Engineer: Which surface of the target, a PHP domain protein from Eubacteriales, does this nanobody cover?

The target sequence: MEFFADYHTHTVYSDGGGTIEENARAAKEKGLEVLGITDHGPANIGVGVKNADTYLEIKEEIEAVRLKIPELKILCGAEANITGLDGAIDIPDNIVRKLDFLIVGLHPFVWGKSPADFLSIVAGNQLAPVSQSIREKVKVNNTKALIECIYKHKVFCISHPGLKMPVDIEELSRHCAARDTALEINTGHKYNKHELVVKALPAGVNFVVNSDAHFPDTVGRLLDGRLVLDRFNVPVDRVTNAR

The starting nanobody: DVQLVESGGGLVQAGGSLRLSCAASGFTISDYPMYWGRQAPGKGREWVSGISKSGSNTAYASSVKGRFTISRDNAKNTLYLQMNNLKPEDTALYYCVKAQGSTLTLRDKGSPDFYWGQGTQVTVSS

Backbone model:
């Protein structure tokens, strides 16, 4: 299979080392047809965008870059953070409506919407390796938060599900399939992508392969996702950005 | 139906000027970024200039920057290209171009489509 898009990239607006134009030129050089700009939401501690209005600045800069590279479809998105067990995210609805698409993920260092949510997300996930009992509770909470989120918002994909944040992939996949939300196969991190694919396949959910690029030279670096999908004979029509 | 009608082409001596116009119908030009493209004899199509929906952002090919100016009049549903200091290598069929963006979906596999007008001939003599 061949990938025509990379929907998950970062820029200097959050923790990436390149500009929107540099990412766009790298995507064009790699032969991509579609690029997503998805900087971290503001609740991501130390690395998120300055505030939610930053996405309006990003949107304007994308418009300027589109004029320079008309053949590349450049989409304005966000990698939003789960901030509460009720599925709350760190991007207000009025900004979400102005985005082209939304990626949502669980990240280990995020300001929760309340002290209780902060403790459940940050402390719970930091203690999961210590105890099987804690890991199971965290897995239930993480899974619930993601499911609540995809029923509240139109979510394009869940970013790197299972990376350091335990999640019930089988349960998540059933709800993602029902909501037409893809599961990301992320090539920018090492984690158990094989388990993700094996557990998600039976639910009929779609996959999307993204780089999570933080530098222009890693934009469109999708080979490791292809290798995983080929190993398990995943049909092309189950992969959002493949043909 | 979408229609783009270019005008203002012709024969001009090197160093001369022309103003191209594009009358748009079947859609509201203010909702889209707009472009000028061209095709020289025996060559492929190339981008010349682009302008944002509001007109606040413009882009130019390096070969025309400083000589060509794109503008739009949203009230008249019209796109313009002012071409100054024309050179023989600017000889081409010039097209008005509308971006036809695809809505992002889980099944969207394409780059953006473009609608190209019929073109207006510009010939620059030495």
């Amino acid at each position: 299979m061949e990938f025509f898009a990379d929907y998950h990239t970062h820029t200097v607006y959050s923790d990436g080392g390149g500009t929107i134009e540099e990412n766009a030129r790298a995507a064009k050089e790699k032969g991509l047809e579609v690029l997503g700009i998805t900087d971290h939401g503001p609740a991501n501690i130390g690395v998120g965008v300055k505030n939610a209005d930053t996405y309006l600045e990003i949107k304007e800069e994308i418009e300027a870059v589109r004029l320079k590279i008309p053949e590349l479809k450049i989409l304005c998105g966000a990698e939003a953070n789960i901030t509460g067990l009720d599925g709350a995210i760190d991007i207000p609805d009025n900004i979400v409506r102005k985005l082209d698409f939304l990626i949502v993920g669980l990240h280990p260092f995020v300001w929760g919407k309340s002290p209780a949510d902060f403790l459940s997300i940050v402390a719970g996930n930091q203690l999961a390796p210590v105890s099987q009992s804690i890991r199971e509770k965290v897995k239930v909470n993480n899974t619930k938060a993601l499911i609540e989120c995809i029923y509240k918002h139109k979510v394009f994909c869940i970013s790197h599900p299972g990376l350091k944040m335990p999640v019930d992939i089988e349960e998540l996949s059933r709800h993602c399939a029902a909501r037409d939300t893809a599961l990301e196969i992320n090539t920018g991190h090492k984690y158990n992508k094989h388990e993700l694919v094996v557990k998600a396949l039976p639910a009929g959910v779609n996959f999307v392969v993204n780089s999570d690029a933080h530098f222009p030279d890693t934009v469109g670096r999708l080979l490791d996702g292809r290798l995983v999908l080929d190993r398990f004979n995943v049909p092309v029509d189950r992969v959002t950005n493949a043909r | 139906d979408v229609q783009l009608v270019e005008s203002g082409g012709g024969l001009v001596q090197a160093g001369g000027s022309l103003r191209l116009s594009c009358a748009a119908s079947g859609f509201t030009i203010s909702d889209y970024p707009m472009y000028w493209g061209r095709q020289a004899p025996g060559k492929g199509r190339e981008w010349v200039s682009g302008i944002s929906k509001s007109g606040s952002n413009t882009a130019y090919a390096s070969s025309v920057k400083g000589r060509f100016t794109i503008s739009r009049d949203n009230a008249k549903n019209t796109l313009y290209l002012q071409m100054n200091n024309l050179k023989p290598e600017d000889t081409a069929l010039y097209y008005c171009v509308k971006a036809q963006g695809s809505t992002l979906t889980l099944r969207d596999k394409g780059s953006p489509d473009f609608y190209w007008g019929q073109g207006t001939q510009v010939t620059v003599s030495s």

Analyst: It covers a helix carrying the target's Glu63, Ala64 and Leu67, the following loop at Pro70 and Glu71, and a strand with Lys73 and Leu75. CDR1 and CDR2 meet the helix, while CDR3 runs along the loop and strand. Numbering is sequential along each chain. All structures and binding effects here are computed, with nothing measured.

Engineer: The first step is Pro33Gly/Thr58Ser, in CDR1 and CDR2. Both original residues just graze the target's Leu67. What's the predicted binding outcome?

Analyst: A reduction, with no reliable pose, so the starting design remains the baseline. Glycine may loosen a loop that proline holds rigid, though either mutation could be responsible.

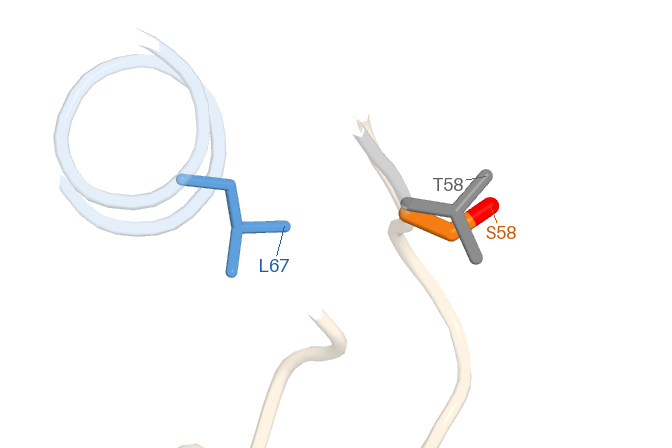
Thr58Ser near the target's Leu67, with the old side chain gray, the new one orange and target residues blue. Here and below, any dashes link polar atoms that lie close in one sampled model; the discussion ignores those that don't recur across predictions.

Engineer: In CDR2, Ile51 brushes the target's Leu67 and Ser52 rests against its Glu63. I need a binder at least as good as the baseline. Does Ile51Leu/Ser52Phe clear that bar?

Analyst: No, it is predicted to fall short, and its placement is uncertain. A phenyl ring may be too bulky where serine meets the helix, but the leucine could also contribute.

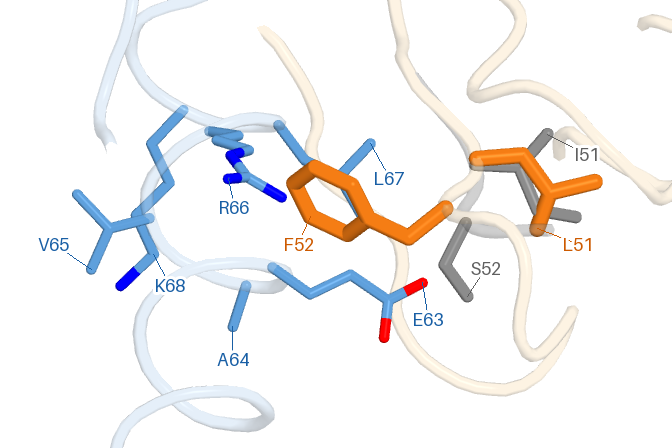
Ile51Leu/Ser52Phe overlaid on the baseline pose, beside target residues Glu63 through Lys68.

Engineer: Ser56 in CDR2 and Thr105 in CDR3 have no lasting target contacts. Any binding penalty from Ser56Arg/Thr105Ser?

Analyst: None; the prediction is a bonus, and this becomes the baseline. Arg56 forms a salt bridge with the target's Glu60, and Ser105 makes a backbone hydrogen bond to its Lys73. The binder's Ser54 also gains a hydrogen bond to Glu63, and its Pro112 packs against Leu72. A long, positive side chain plausibly suits this acidic stretch of helix, although the mutations' contributions can't be separated.

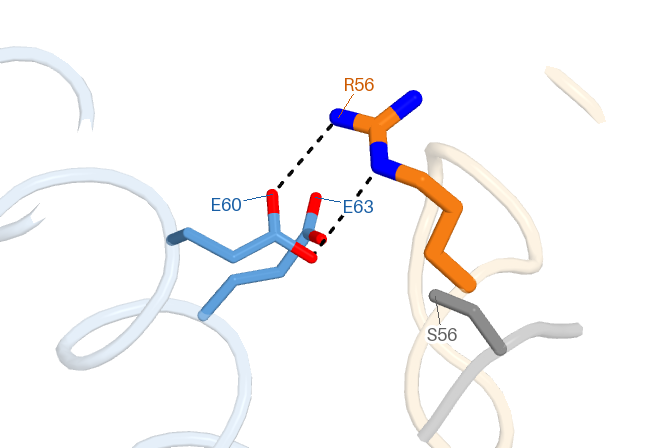
Ser56Arg with the target's Glu60 and Glu63.

Engineer: Gly110 in CDR3 lightly touches the target's Phe4, Glu33, Val34, Lys73 and Arg243. Is the effect of Gly110Tyr on affinity positive, negative, or null?

Analyst: Strongly negative in the prediction, and no dependable pose emerges. With the target so close around that glycine, there is probably little room for a side chain.

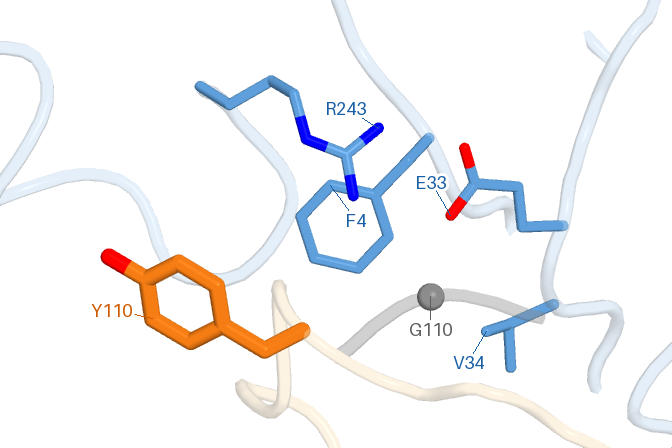
Gly110Tyr overlaid on the baseline pose, among the target's Phe4, Glu33, Val34 and Arg243.

Engineer: Phe114 in CDR3 lies against the target's Pro70. Is binding preserved in the Phe114Gly variant?

Analyst: No, predicted binding drops sharply, and the nanobody has no clear position. Aromatic rings stack well on proline, and glycine likely leaves that surface uncovered while making the loop floppier.

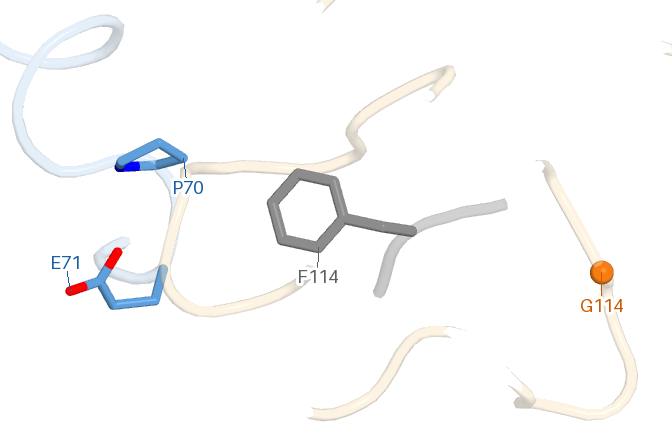
Phe114Gly overlaid on the baseline pose, by the target's Pro70 and Glu71.

Engineer: Back to the binder's Ser52, which sits against the target's Glu63. What does Ser52Glu do to binding?

Analyst: It brings a large predicted reduction, without a trustworthy pose. Glutamate would put a negative charge beside another. Taken with the phenylalanine variant, this suggests the position suits something small and uncharged.

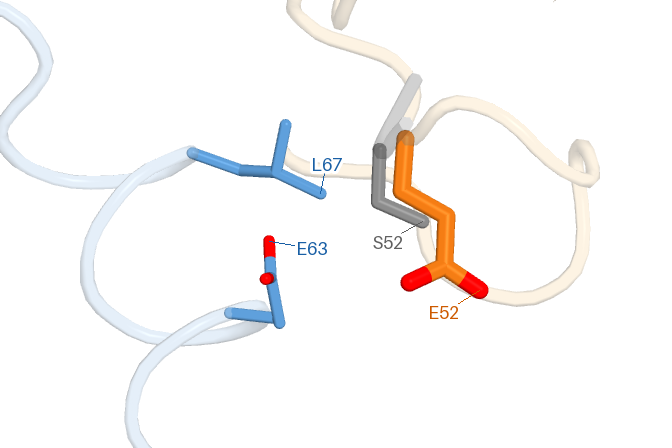
Ser52Glu with the target's Glu63 and Leu67.

Engineer: Ile51 skims the target's Leu67, and Gly110 sits lightly against its Phe4, Glu33, Val34, Lys73 and Arg243. Does Ile51Val/Gly110Asp at least match the baseline?

Analyst: No, it is expected to fall far short, with the pose unresolved. Valine's part is unknown, but aspartate, like tyrosine, may crowd the space at position 110, and it brings negative charge near the target's Glu33.

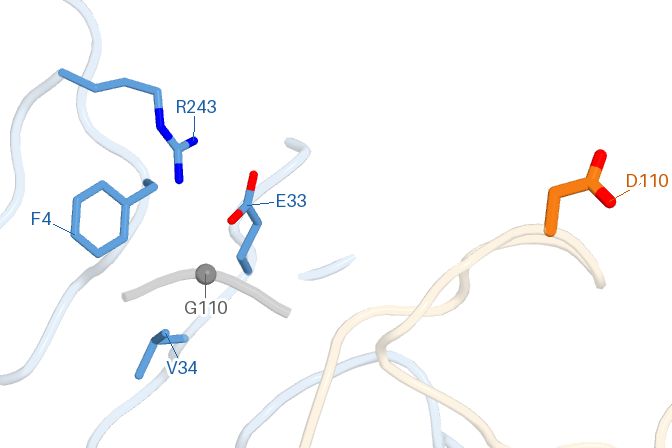
Gly110Asp overlaid on the baseline pose, among the target's Phe4, Glu33, Val34 and Arg243.

Engineer: Leu106 in CDR3 nestles against the target's Tyr7, Leu75, Phe101 and Phe156. Does Leu106Ile carry a binding penalty?

Analyst: No, it brings a predicted gain and joins the baseline. Isoleucine touches the same residues, so the contacts alone don't explain it. Branching closer to the backbone may fit this hydrophobic pocket better or steady the loop.

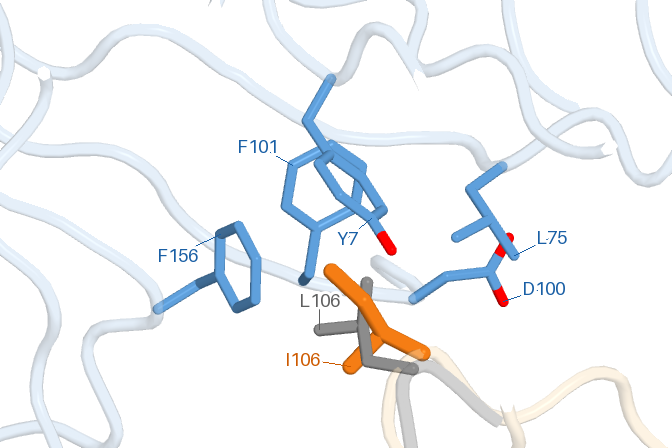
Leu106Ile with the target's Tyr7, Leu75, Asp100, Phe101 and Phe156.

Engineer: In CDR3, Pro112 packs against the target's Glu71, Leu72 and Lys73, and Phe114 covers its Pro70. Which way does Pro112Arg/Phe114Leu move affinity, if at all?

Analyst: The computed effect is strongly negative, and no convincing complex forms. Arginine gives up proline's rigidity and puts positive charge near Lys73, while leucine lacks phenylalanine's flat face. Either could account for the loss.

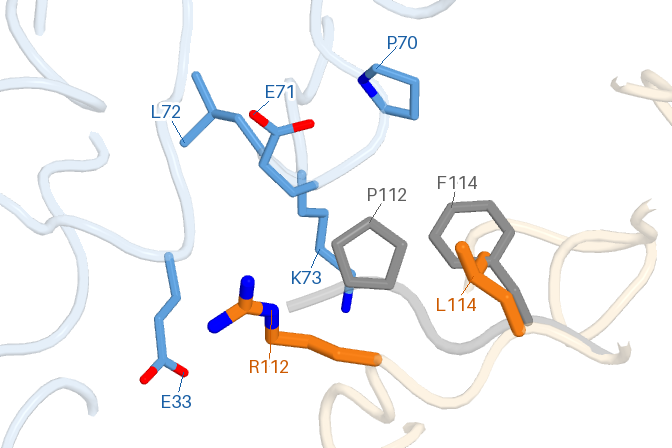
Pro112Arg/Phe114Leu overlaid on the baseline pose, near the target's Glu33 and Pro70 through Lys73.

Engineer: The binder's Ile106 now occupies the pocket formed by Tyr7, Leu75, Phe101 and Phe156. Does binding hold up with Ile106Met?

Analyst: No, it is predicted to weaken. Methionine keeps Phe156 and reaches the target's Thr240, but loses Tyr7, Leu75 and Phe101. The binder's Arg107 also moves away from the like-charged Lys154, evidently without compensating. Since leucine and isoleucine both keep the full pocket, a compact, branched side chain seems to fit best.

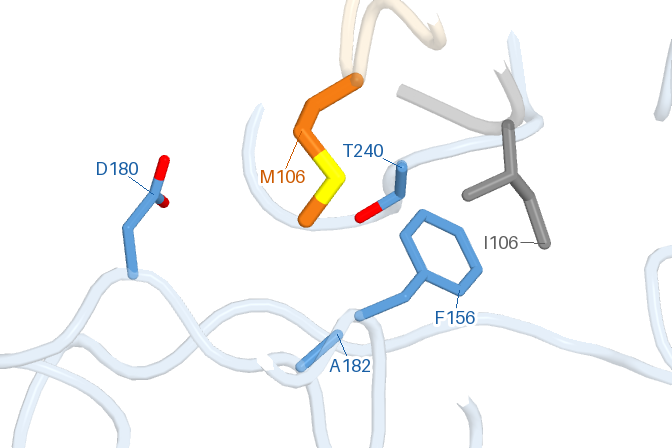
Ile106Met near the target's Phe156, Asp180, Ala182 and Thr240, with the baseline binder overlaid on the variant's pose.

Engineer: Tyr35 in CDR1 spans the target's Leu67 and Pro70. Ser111 in CDR3 packs on the target's Glu33, makes a backbone hydrogen bond to it, and hydrogen-bonds to the backbone of Glu71. What's the outcome of Tyr35Leu/Ser111Thr?

Analyst: A large reduction in predicted binding. Leu35 keeps Pro70 but loses Leu67, and Thr111 still touches Glu33 but loses the hydrogen bonds. Elsewhere, the binder's Ser102 gains a backbone hydrogen bond to Arg66, and its Leu104 gains one to Asp100 and packs on Leu75. CDR3 apparently shifts without making up the loss, and neither mutation can be singled out.

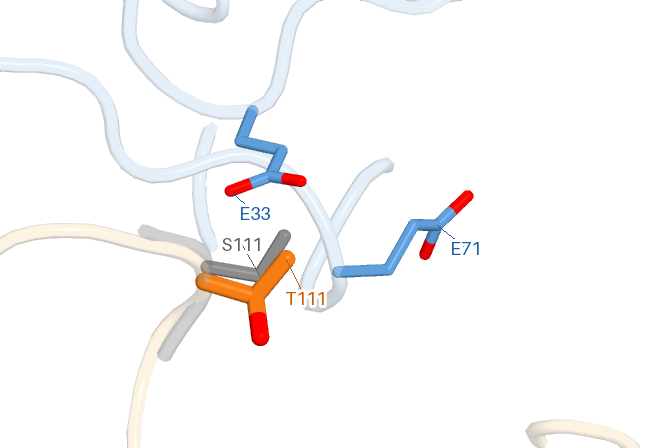
Ser111Thr with the target's Glu33 and Glu71.

Engineer: Take Tyr35Ile alone, replacing the ring that lies across the target's Leu67 and Pro70. Is that at least as good as the baseline?

Analyst: No, the prediction puts it far below, with no settled pose. Along with the leucine variant, that suggests hydrophobicity is insufficient here, and that tyrosine's reach and broad ring matter.

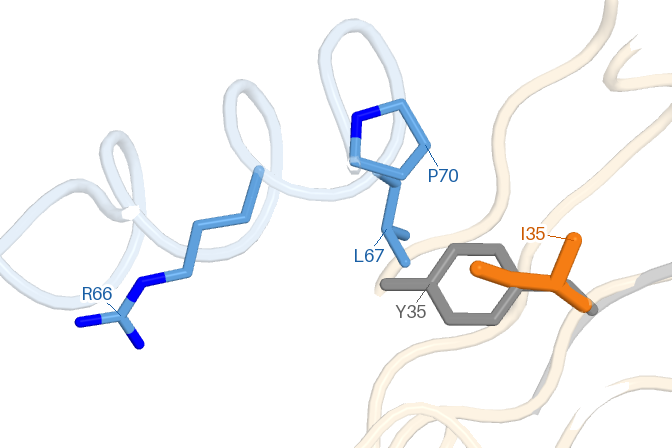
Tyr35Ile overlaid on the baseline pose, by the target's Arg66, Leu67 and Pro70.

Engineer: Asn57 in CDR2 hydrogen-bonds to the target's Glu60 and touches its Ala64. Ala99 in CDR3 has no consistent target contact. Any cost to binding from Asn57His/Ala99Pro?

Analyst: None; predicted binding improves, and both mutations carry forward. His57 keeps the hydrogen bond and packs against Glu60, Glu63 and Ala64, so its ring seems to cover more helix while staying polar. Pro99 makes no steady contact, but could help by stiffening the base of CDR3.

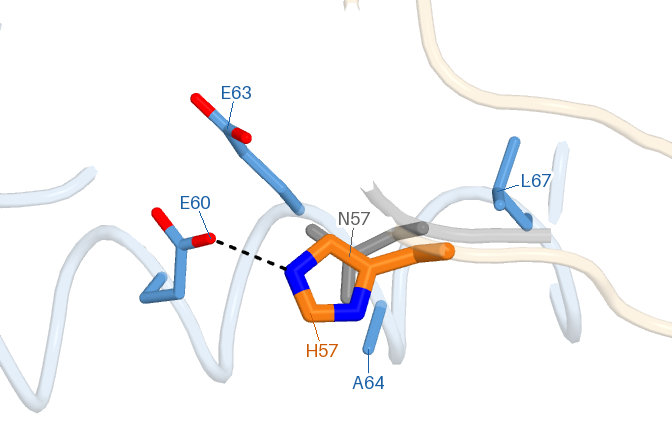
Asn57His with the target's Glu60, Glu63, Ala64 and Leu67.

Engineer: In CDR3, Thr103 has no regular partner on the target. Arg107 forms a salt bridge with the target's Asp180 but also lies near its positive Lys154. Is the effect of Thr103Glu/Arg107Glu positive, negative, or null?

Analyst: Positive, as modelled, making this the baseline. Glu107 gives up Asp180 and forms a salt bridge with Lys154. Turning that repulsion into attraction is the likeliest explanation, though Glu103, which has no steady contact, may contribute indirectly.

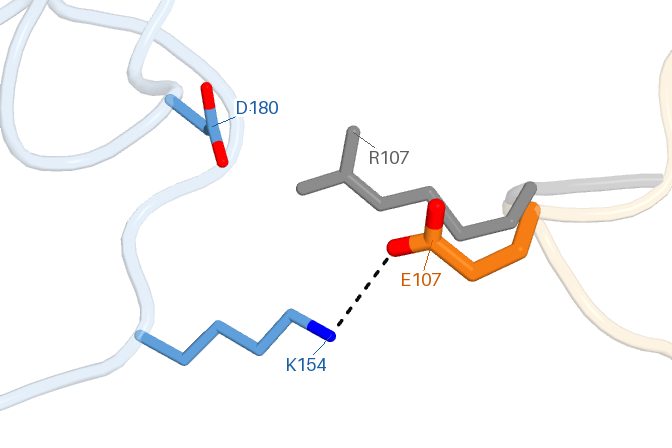
Arg107Glu with the target's Lys154 and Asp180.

Engineer: The binder's Leu104 leans on the target's Arg66 and Lys73, and its Phe114 on Pro70. Is binding preserved with Leu104Phe/Phe114Ile?

Analyst: No, it is predicted to fall steeply, and the pose is doubtful. Phe104 may be too large for its spot. Every variant lacking Phe114 also fares badly, which fits a need for that ring, though only glycine tests it alone.

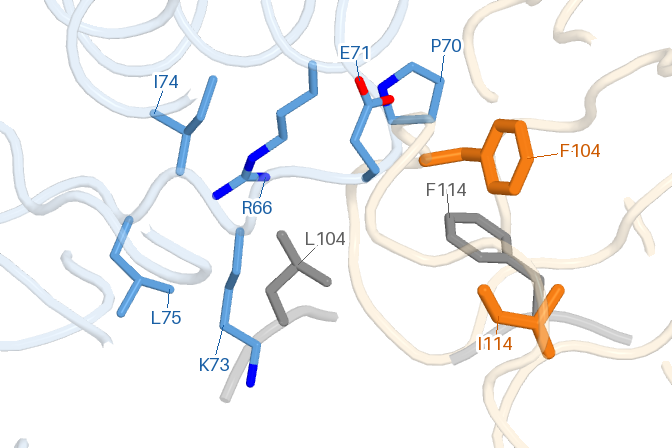
Leu104Phe/Phe114Ile overlaid on the baseline pose, near the target's Arg66, Pro70, Glu71 and Lys73 through Leu75.

Engineer: The binder's Glu107 pairs with the target's Lys154, and its Asp108 makes a backbone hydrogen bond to Lys73. How does binding fare with Glu107Asn/Asp108Gly?

Analyst: The prediction is a reduction. Asn107 finds no stable partner, while Gly108 keeps the backbone bond. The binder's Leu104 and Gly110 lose their hold on Lys73, and its Lys109 loses a hydrogen bond to the backbone of Thr240. Removing negative charge near the target's lysines and adding flexibility may both unsettle CDR3.

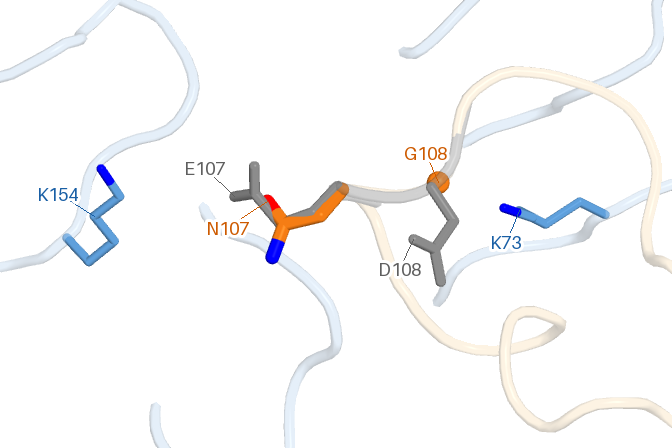
Glu107Asn/Asp108Gly with the target's Lys73 and Lys154.

Engineer: Which design comes out best overall?

Analyst: The one carrying Ser56Arg/Asn57His/Ala99Pro/Thr103Glu/Thr105Ser/Leu106Ile/Arg107Glu. It is predicted to bind far better than the start, with a confidently modelled interface.

Its sequence: DVQLVESGGGLVQAGGSLRLSCAASGFTISDYPMYWGRQAPGKGREWVSGISKSGRHTAYASSVKGRFTISRDNAKNTLYLQMNNLKPEDTALYYCVKPQGSELSIEDKGSPDFYWGQGTQVTVSS

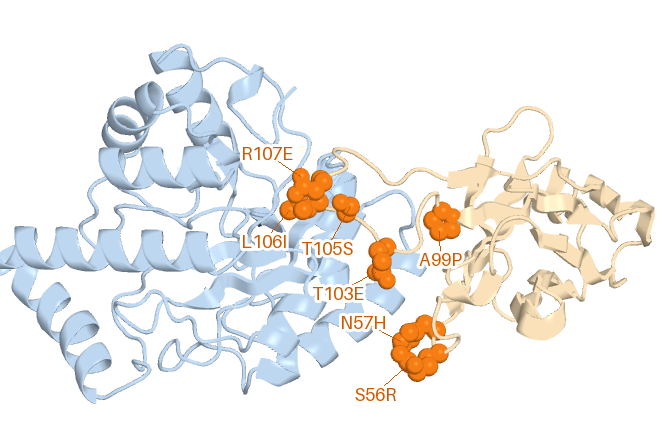
The whole final complex, with the target pale blue, the binder pale orange and side chains that differ from the start as orange spheres.

Engineer: So what does this target want from a binder?

Analyst: The predictions favor an aromatic core, with the binder's Tyr35, Trp47 and Phe114 around the target's Pro70. Along the helix, they favor Arg56 and His57 engaging Glu60, and a small, neutral residue at binder position 52, beside Glu63.

In CDR3, they favor isoleucine at 106 for the pocket of Tyr7, Leu75, Phe101 and Phe156, and glutamate at 107 opposite Lys154. The loop's shape appears to matter too: the binder's Ser105, Asp108 and Gly110 make backbone hydrogen bonds with Lys73, while its Ser111 and Pro112 hold the adjoining target loop. Some of these preferences rest on paired mutations and are less certain.

The predictions argue against losing the rings at binder positions 35 and 114, adding bulk or negative charge at 52 or 110, and putting methionine at 106.